The target is early protein GP17 from the Picovirinae, a group of bacteriophages, and the sequence used may be just one domain of it.

Target sequence: MNNYQLTIKEVLYIIKTSRNYGKKSSAKLHTITVKELITDVLNLKYTIDIILTELNSVDRVKMNNYMLAILEAVEYIEDTQEIISSLSNKDTSAKGLSKLPKPRLVEIFLRLENLMYRIEDILEVTNND

Starting minibinder, 63 residues: LPEKLTEEEAPELLKRNLKAAALRFKTGEANVDEFMEDVGDAKHNFKVIVEEQVLDPDVDDDQ

In silico complex, binder last:
């Protein structure tokens, strides 16, 4: 197993572990506490930061299908992080998120959750053995 | 760790724990199940720290 494949598997297992924050319908997000929502947002945000770091740690010498998938995932992460920065008034700290209205926190959470699934989809294409 | 951590220290601990788990997995010192357990433990510990030590008590009045 080459270094690209190992990194992809690592990231996919991080994502699979993170699924336990679960799909949350609008109705369910309506009932959880703001404290829990902020905590979940922070947990996803920092998990994605680590995923980005791991994906960027790979030596970019060979441009194979694994590397192309990694680059696509990185671009998706960076684009989403820019959107999240705008939605949070450029302050994604615990204190910054605490100032946001709950609907904004819900939107941030859903974008982070969708990002996790999109990264998984992109990387799974190469994880077929 | 019931220790009081700052808003900046809690993410650094999460990053450190996830990087350590990743290294054990990449070197073969941890199998898949052990790696996923390590990741889950790190994320759970972060959740507890943030809710108890980082977030303002006033934030939890949405119940």
């Amino acid at each position: 197993m080459n270094n690209y494949q190992l990194t992809i598997k690592e990231v996919l297992y991080i994502i699979k572990t993170s699924r336990n924050y679960g799909k949350k319908s609008s109705a369910k997000l309506h009932t959880i506490t703001v404290k829990e929502l902020i905590t979940d947002v922070l947990n996803l945000k920092y998990t994605i930061d680590i995923i980005l770091t791991e994906l960027n740690s790979v030596d970019r010498v060979k441009m194979n299908n694994y590397m192309l998938a990694i680059l696509e995932a990185v671009e998706y992460i960076e684009d989403t992080q820019e959107i999240i920065s705008s939605l949070s008034n450029k302050d994604t700290s615990a204190k910054g998120l605490s100032k946001l209205p709950k609907p904004r926190l819900v939107e941030i959470f859903l974008r982070l959750e969708n990002l996790m699934y999109r990264i998984e989809d992109i990387l799974e294409v190469t994880n077929n053995d | 760790l019931p220790e009081k951590l700052t808003e900046e220290e809690a993410p650094e601990l999460l990053k450190r724990n996830l990087k350590a788990a990743a290294l054990r997995f990449k070197t073969g010192e941890a199998n898949v199940d052990e790696f996923m357990e390590d990741v889950g433990d790190a994320k759970h510990n972060f959740k507890v720290i943030v809710e108890e030590q980082v977030l303002d008590p006033d934030v939890d009045d949405d119940q």

The site is largely helical, with hydrophobic target residues such as Y13, I14, Y46 and I50 lying among polar and charged ones. The binder meets it with two helices and a trailing loop. All structures and outcomes here are computed, and none has been tested by experiment.

Every swap is made in the binder. Each trial is compared with the parent sequence, meaning the best design so far.

## Trial 1: A22Y and F46Y

Binder A22, in helix 1, rests against target E10. Binder F46, in helix 2, lies on target L42, N43 and Y46. With A22Y and F46Y, is binding tightened or loosened?

Prediction: Greatly loosened, by the look of it. No reliable pose emerges. Tyrosine may crowd the space alanine occupied, or its hydroxyl may suit the phenylalanine's site poorly.

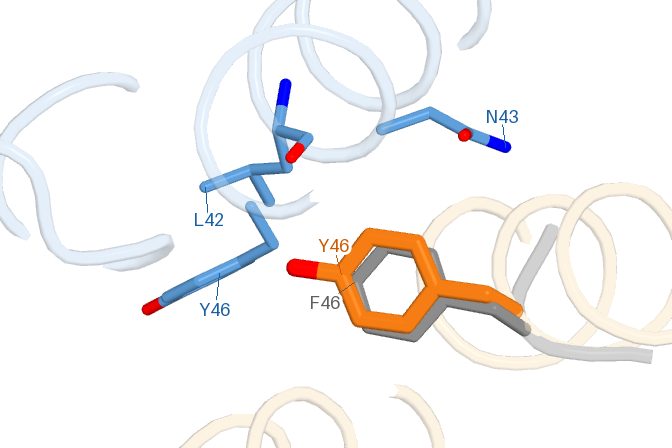
F46Y near target L42, N43 and Y46, overlaid on the parent's pose, with the old side chain gray, the new one orange and target residues blue. In every panel, a dashed line is a polar contact in that particular model; the text follows the consensus of the predictions, so the two can differ.

## Trial 2: E8K and K43A

Binder E8, in helix 1, has no lasting target contact. Binder K43, in helix 2, hydrogen bonds to target S18, N43 and T47. Does the variant with E8K and K43A exceed, retain or fall short of the parent's binding?

Prediction: It far exceeds it. K8 also stays clear of the target, while A43 meets target Y21. Binder L14 gains target Y46 and I50, and binder K19 bonds to target Y4's backbone, though binder E7 loses some hydrogen bonds. Removing a long, charged side chain may let the helices settle closer, but neither swap is tested alone. Both are carried forward.

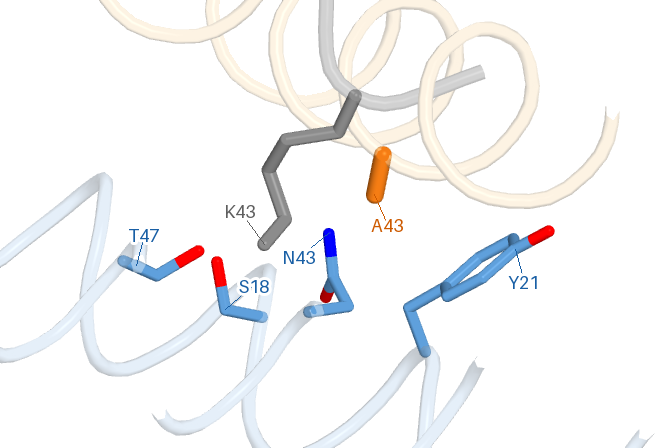
K43A beside target S18, Y21, N43 and T47.

## Trial 3: E7F and P11I

In helix 1, binder E7 touches target S93 and A94, bonding to the latter's backbone, and binder P11 touches target Y46. With E7F and P11I, does the binder hold on more tightly?

Prediction: Seemingly not; its grip loosens sharply. The placement becomes uncertain. Phenylalanine cannot make glutamate's hydrogen bond, and branched isoleucine may fit poorly against the tyrosine.

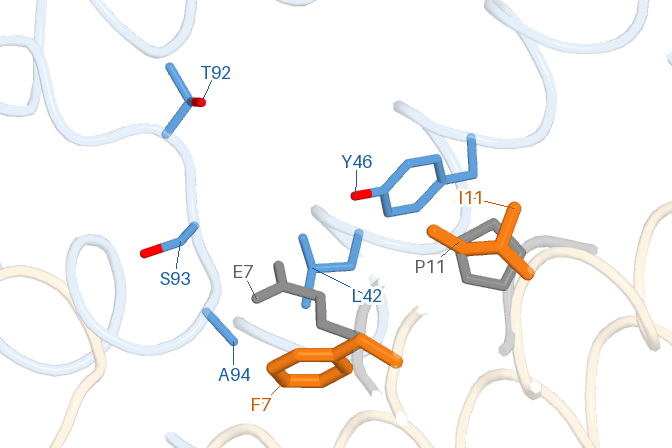
E7F and P11I overlaid on the parent's pose, near target Y46, S93 and A94.

## Trial 4: E7D and F46M

Binder E7 reaches target A94's backbone, and binder F46 covers target L42, N43 and Y46. Do E7D and F46M tighten or loosen binding?

Prediction: They appear to loosen it greatly, leaving no dependable pose. Aspartate keeps the charge but may lack the reach, while methionine stays hydrophobic but gives up the flat ring.

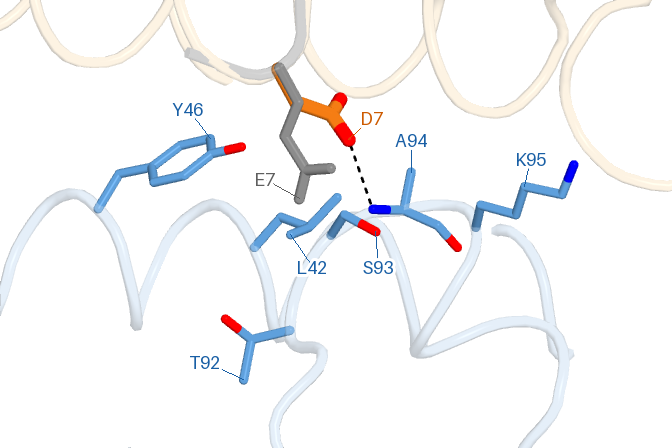
E7D near target Y46, S93 and A94.

## Trial 5: E7R and L55M

Binder E7 sits by target S93 and A94, and binder L55, in the loop, leans on target K35 and I38. With E7R and L55M, is the parent's binding exceeded, retained or diminished?

Prediction: Much diminished, with no trustworthy placement. Charge reversal at position 7 looks the likelier cause, since L55M is chemically mild, but the two are not separated.

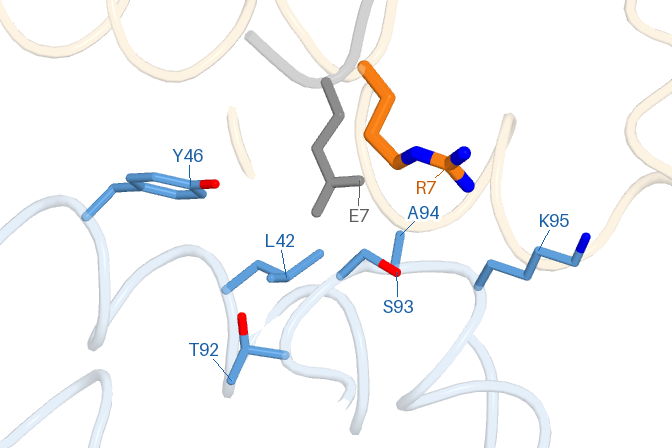
E7R overlaid on the parent's pose, near target Y46, S93 and A94.

## Trial 6: M36G and D61E

Binder M36, in helix 2, lies against target Y13 and T17. Binder D61, in the loop, touches target T33 and V34. Do M36G and D61E give a firmer hold?

Prediction: Seemingly not; the hold is far weaker and the pose unresolved. Glycine removes a hydrophobic side chain and tends to destabilize helices, which probably matters more than lengthening a loop acid.

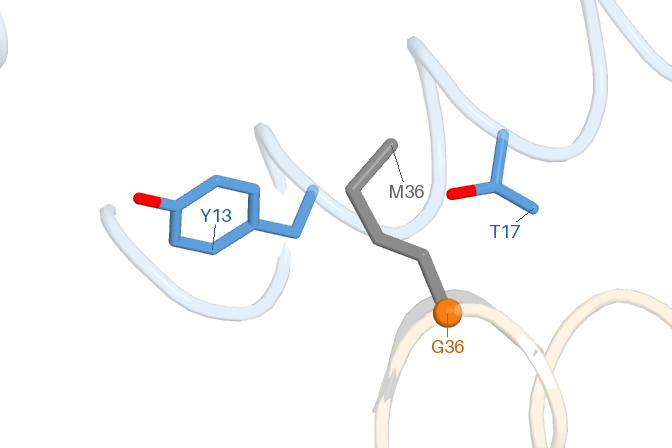
M36G overlaid on the parent's pose, beside target Y13 and T17.

## Trial 7: L14F and E51R

Binder L14, in helix 1, contacts target Y46 and I50. Binder E51, in helix 2, touches target K35. With L14F and E51R, is binding tightened or loosened?

Prediction: Loosened considerably, it seems. F14 keeps target Y46 but loses I50. R51 forms a salt bridge with target E36, yet binder K19 loses its links to target Y4 and E54. The larger ring may push helix 1 out of position.

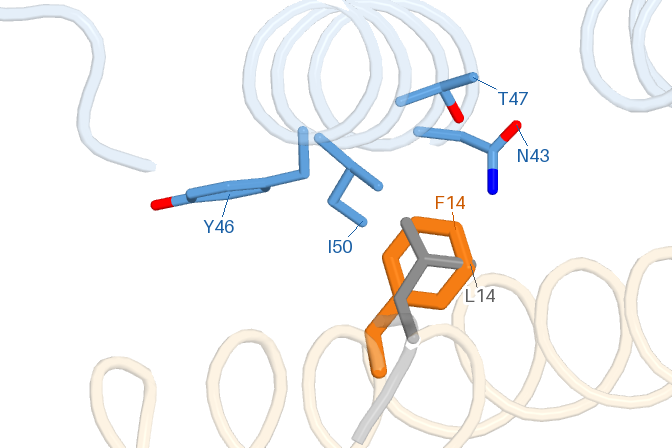
L14F near target Y46 and I50.

## Trial 8: L18N and K19P

In helix 1, binder L18 grazes target I14 and I50. Binder K19 bonds to the backbone of target N2 and Y4 and forms a salt bridge with target E54. How does binding with L18N and K19P compare with the parent's?

Prediction: It falls far short, and no convincing pose is found. Proline probably disrupts the helix, and asparagine puts a polar group beside hydrophobic residues.

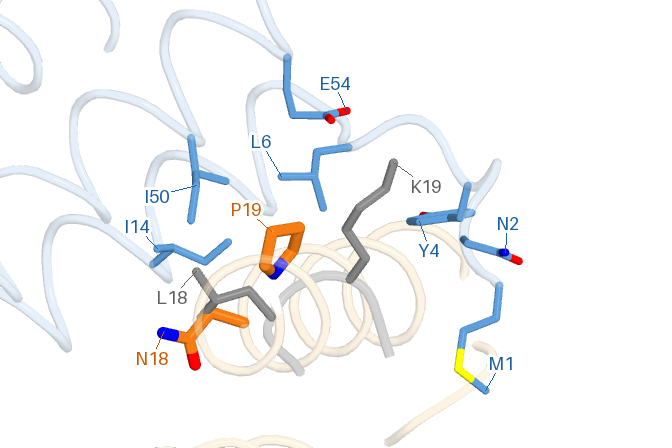
L18N and K19P overlaid on the parent's pose, near target N2, Y4, I14, I50 and E54.

## Trial 9: F25I and H44I

Binder F25, in helix 1, rests on target E10 and Y13. Binder H44, in helix 2, hydrogen bonds to target Y21. Does the variant with F25I and H44I grip more tightly?

Prediction: Apparently not; its grip slackens greatly. The binder shifts, with I25 meeting target L123 and I44 just brushing target I8. Losing two rings and a hydrogen bond may remove what held it in register.

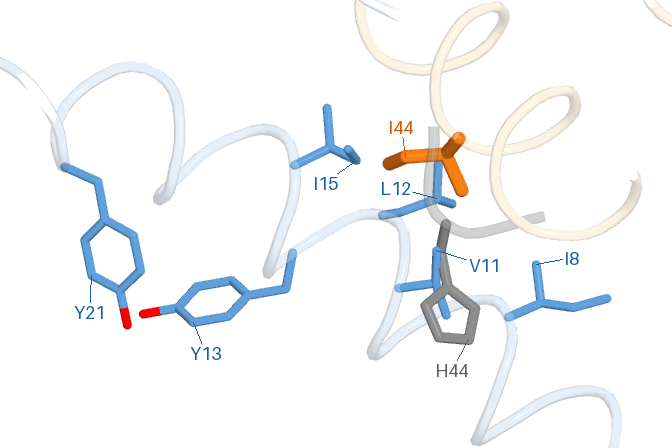
H44I with target residues including I8, Y13 and Y21.

## Trial 10: K19E and K47N

Binder K19 engages target N2, Y4 and E54. Binder K47, in helix 2, touches target Y21, T39 and N43 and pairs with D40, close to the like-charged target K24. Do K19E and K47N tighten or loosen binding?

Prediction: Seemingly neither. E19 still touches target Y4 but faces the like charge of E54, while N47 hydrogen bonds to target Y21, D40 and N43. Gains may offset losses, or neither salt bridge may matter much. The parent sequence stays.

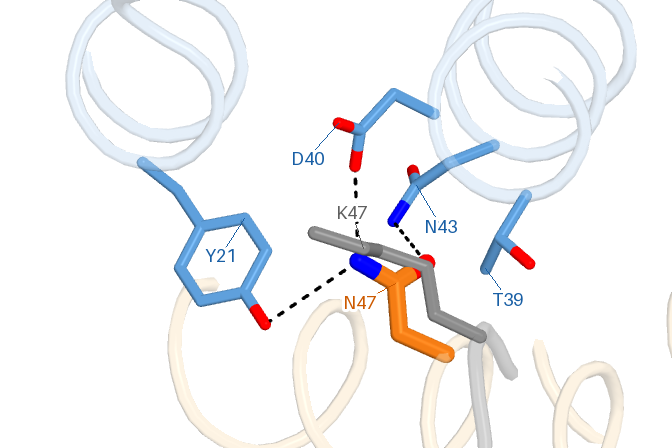
K47N among target Y21, T39, D40 and N43.

## Trial 11: K19R and D61N

Binder K19 bonds to the target's backbone at N2 and Y4, and binder D61 touches target T33 and V34. With K19R and D61N, does binding exceed, match or fall short of the parent's?

Prediction: It falls short. R19 keeps target N2 and the E54 salt bridge but loses Y4 and the backbone bonds, and N61 has no lasting contact. Arginine's broader tip may fit this corner less well.

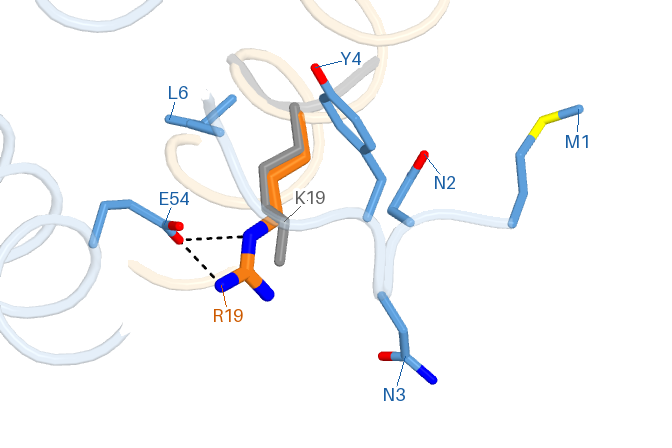
K19R near target N2, Y4 and E54.

## Trial 12: K15Y and L23G

In helix 1, binder K15 lies on target I50, and binder L23 on target M1 and Y4. Do K15Y and L23G make the binder hold on more tightly?

Prediction: Seemingly not; it holds far more weakly, in no well-defined position. Glycine may cost both packing and helix stability, and tyrosine may be too broad for its place.

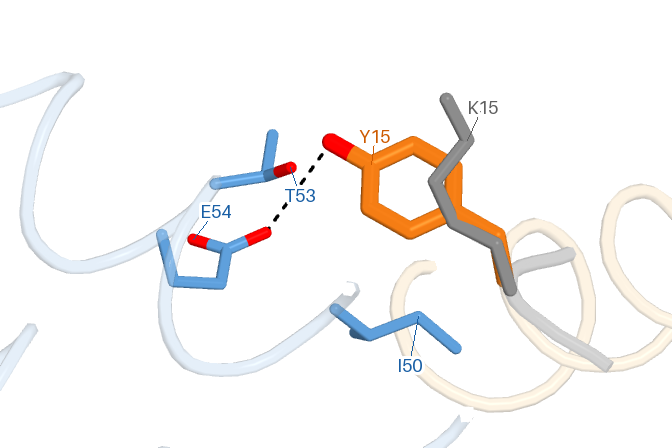
K15Y near target I50, T53 and E54.

## Trial 13: P11A and D61N

Binder P11 touches target Y46, and binder D61 touches target T33 and V34. With P11A and D61N, is binding tightened or loosened?

Prediction: Tightened, by the look of it. A11 keeps target Y46, while N61 again lacks a steady partner. Binder E7 gains a salt bridge with target K45 and contact with Y46, and binder D60 meets target K35. Small, helix-friendly alanine may seat helix 1 better. Since D61N also appeared in a weaker variant, P11A is the likelier contributor, though it is not isolated. Both swaps join the parent sequence.

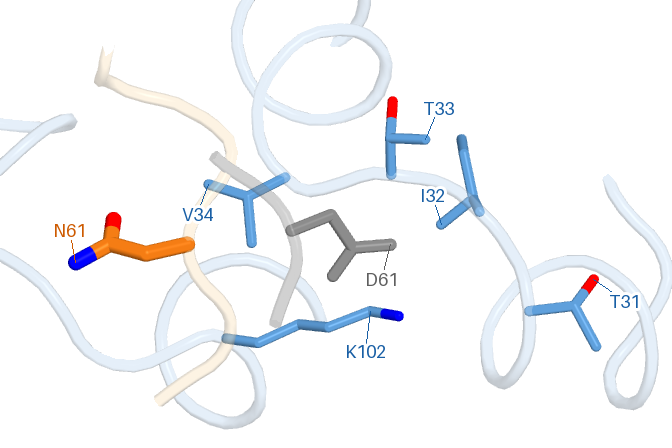
D61N near target T33, V34 and K102.

## Trial 14: A11D and Q63R

Binder A11 sits against target Y46, while Q63, at the binder's end, has no regular partner. Does the variant with A11D and Q63R exceed, retain or fall short of the parent's binding?

Prediction: It falls far short. D11 still touches target Y46, R63 stays free, and binder K19 loses target N2. These contacts explain little, though pressing a charge against an aromatic ring could be costly.

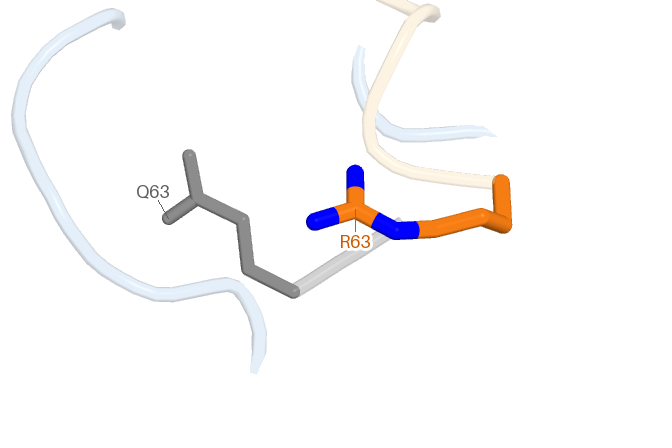
Q63R, with the old binder overlaid on the new pose and no target residue near enough to draw.

## Trial 15: F35M and K47R

In helix 2, binder F35 contacts target E10, Y13 and I14. Binder K47 touches target Y21, T39 and N43 and pairs with D40. Do F35M and K47R strengthen the grip?

Prediction: Seemingly not; the grip stays similar. M35 loses target I14, which binder L18 now contacts. R47 loses target N43 but keeps the D40 salt bridge. Each swap appears to preserve enough of the original chemistry. The parent sequence is unchanged.

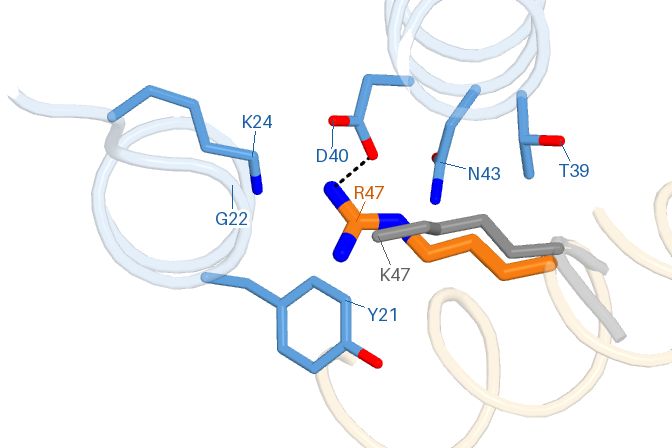
K47R near target Y21, K24, T39 and D40.

## Trial 16: L18V and K19R

Binder L18 lightly touches target I14 and I50, and binder K19 engages target N2, Y4 and E54. With L18V and K19R, does binding tighten or loosen?

Prediction: It appears to loosen greatly. V18 rests on target I14, and R19 keeps only the E54 salt bridge. Binder L14, F35 and M36 each lose a contact, despite gains elsewhere. Arginine again misses target Y4, and valine, less suited to helices, may add to the cost.

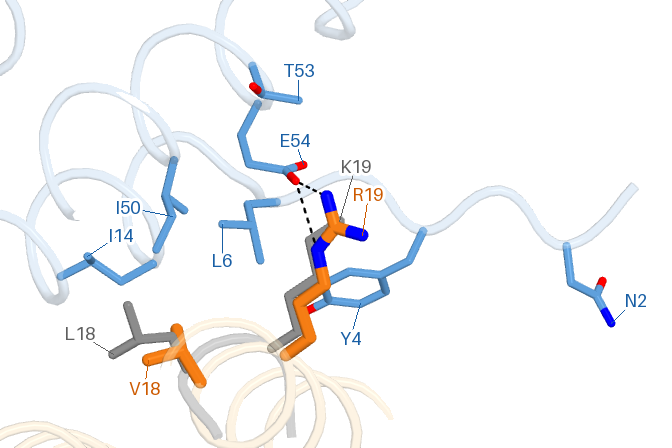
L18V and K19R near target Y4, I14, I50 and E54.

## Trial 17: A20H and F46H

Binder A20, in helix 1, skims target N2, and binder F46 lies on target L42, N43 and Y46. With A20H and F46H, is the parent's binding surpassed, kept or reduced?

Prediction: Greatly reduced. The binder moves, neither histidine finds a steady contact, and binder K19 loses target N2 and Y4. Histidine may be too polar to stand in for phenylalanine.

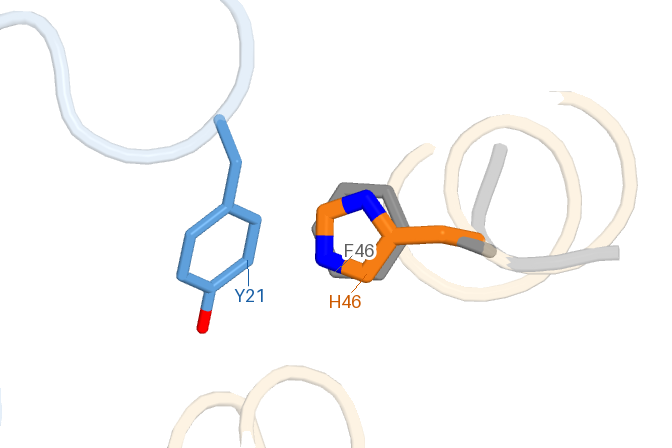
F46H and target Y21, with the old binder overlaid on the new pose.

## Trial 18: E7Q and D60A

Binder E7 forms a salt bridge with target K45 and hydrogen bonds to target Y46 and A94's backbone. Binder D60, in the loop, touches target K35. Does the variant with E7Q and D60A hold on more tightly?

Prediction: Seemingly not; its grip loosens sharply and its pose is in doubt. Both swaps remove a negative charge near a target lysine, so either could be responsible.

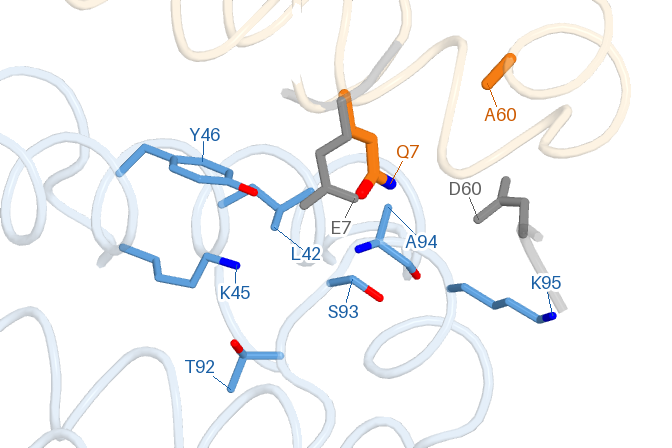
E7Q and D60A overlaid on the parent's pose, with target residues including K45, Y46 and A94.

## What the predictions favor

The best design comes from trial 13 and carries E8K, P11A, K43A and D61N. It is predicted to bind far better than the start, with a confidently modelled interface.

Final sequence: LPEKLTEKEAAELLKRNLKAAALRFKTGEANVDEFMEDVGDAAHNFKVIVEEQVLDPDVDNDQ

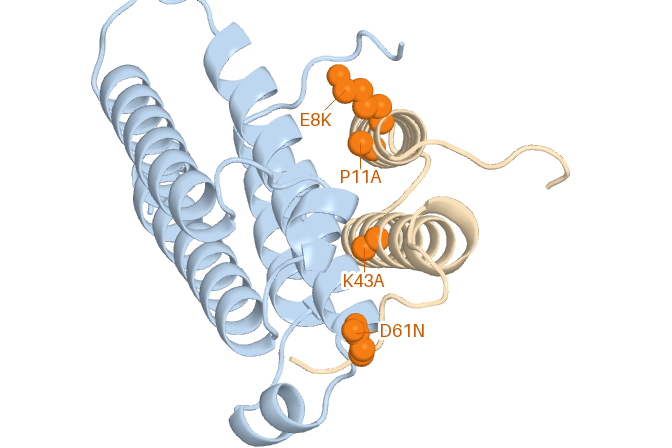
The final complex, with the target pale blue, the binder pale orange and side chains that differ from the start shown as orange spheres.

Because swaps come in pairs, preferences at single positions remain inferences. Around target K45, Y46 and A94, the predictions favor glutamate at binder position 7 and small, uncharged alanine at 11. Binder L14 and F46 supply hydrophobic cover for target L42, Y46 and I50, and every variant replacing E7, L14 or F46 is predicted to bind far worse.

Along target Y13, I14 and T17, the favored binder side chains are hydrophobic: F25, M36 and either phenylalanine or methionine at 35. Target Y21 is met by a small residue at binder 43 and a hydrogen-bonding histidine at 44. Binder 47 appears to accept lysine, arginine or asparagine near target D40, and at binder 19 lysine is favored over arginine beside target Y4.

The predictions argue against putting glycine or proline within the helices, adding bulk at binder 11, 14 or 22, and placing polar groups on hydrophobic patches. More hydrogen bonds or salt bridges do not by themselves bring tighter predicted binding.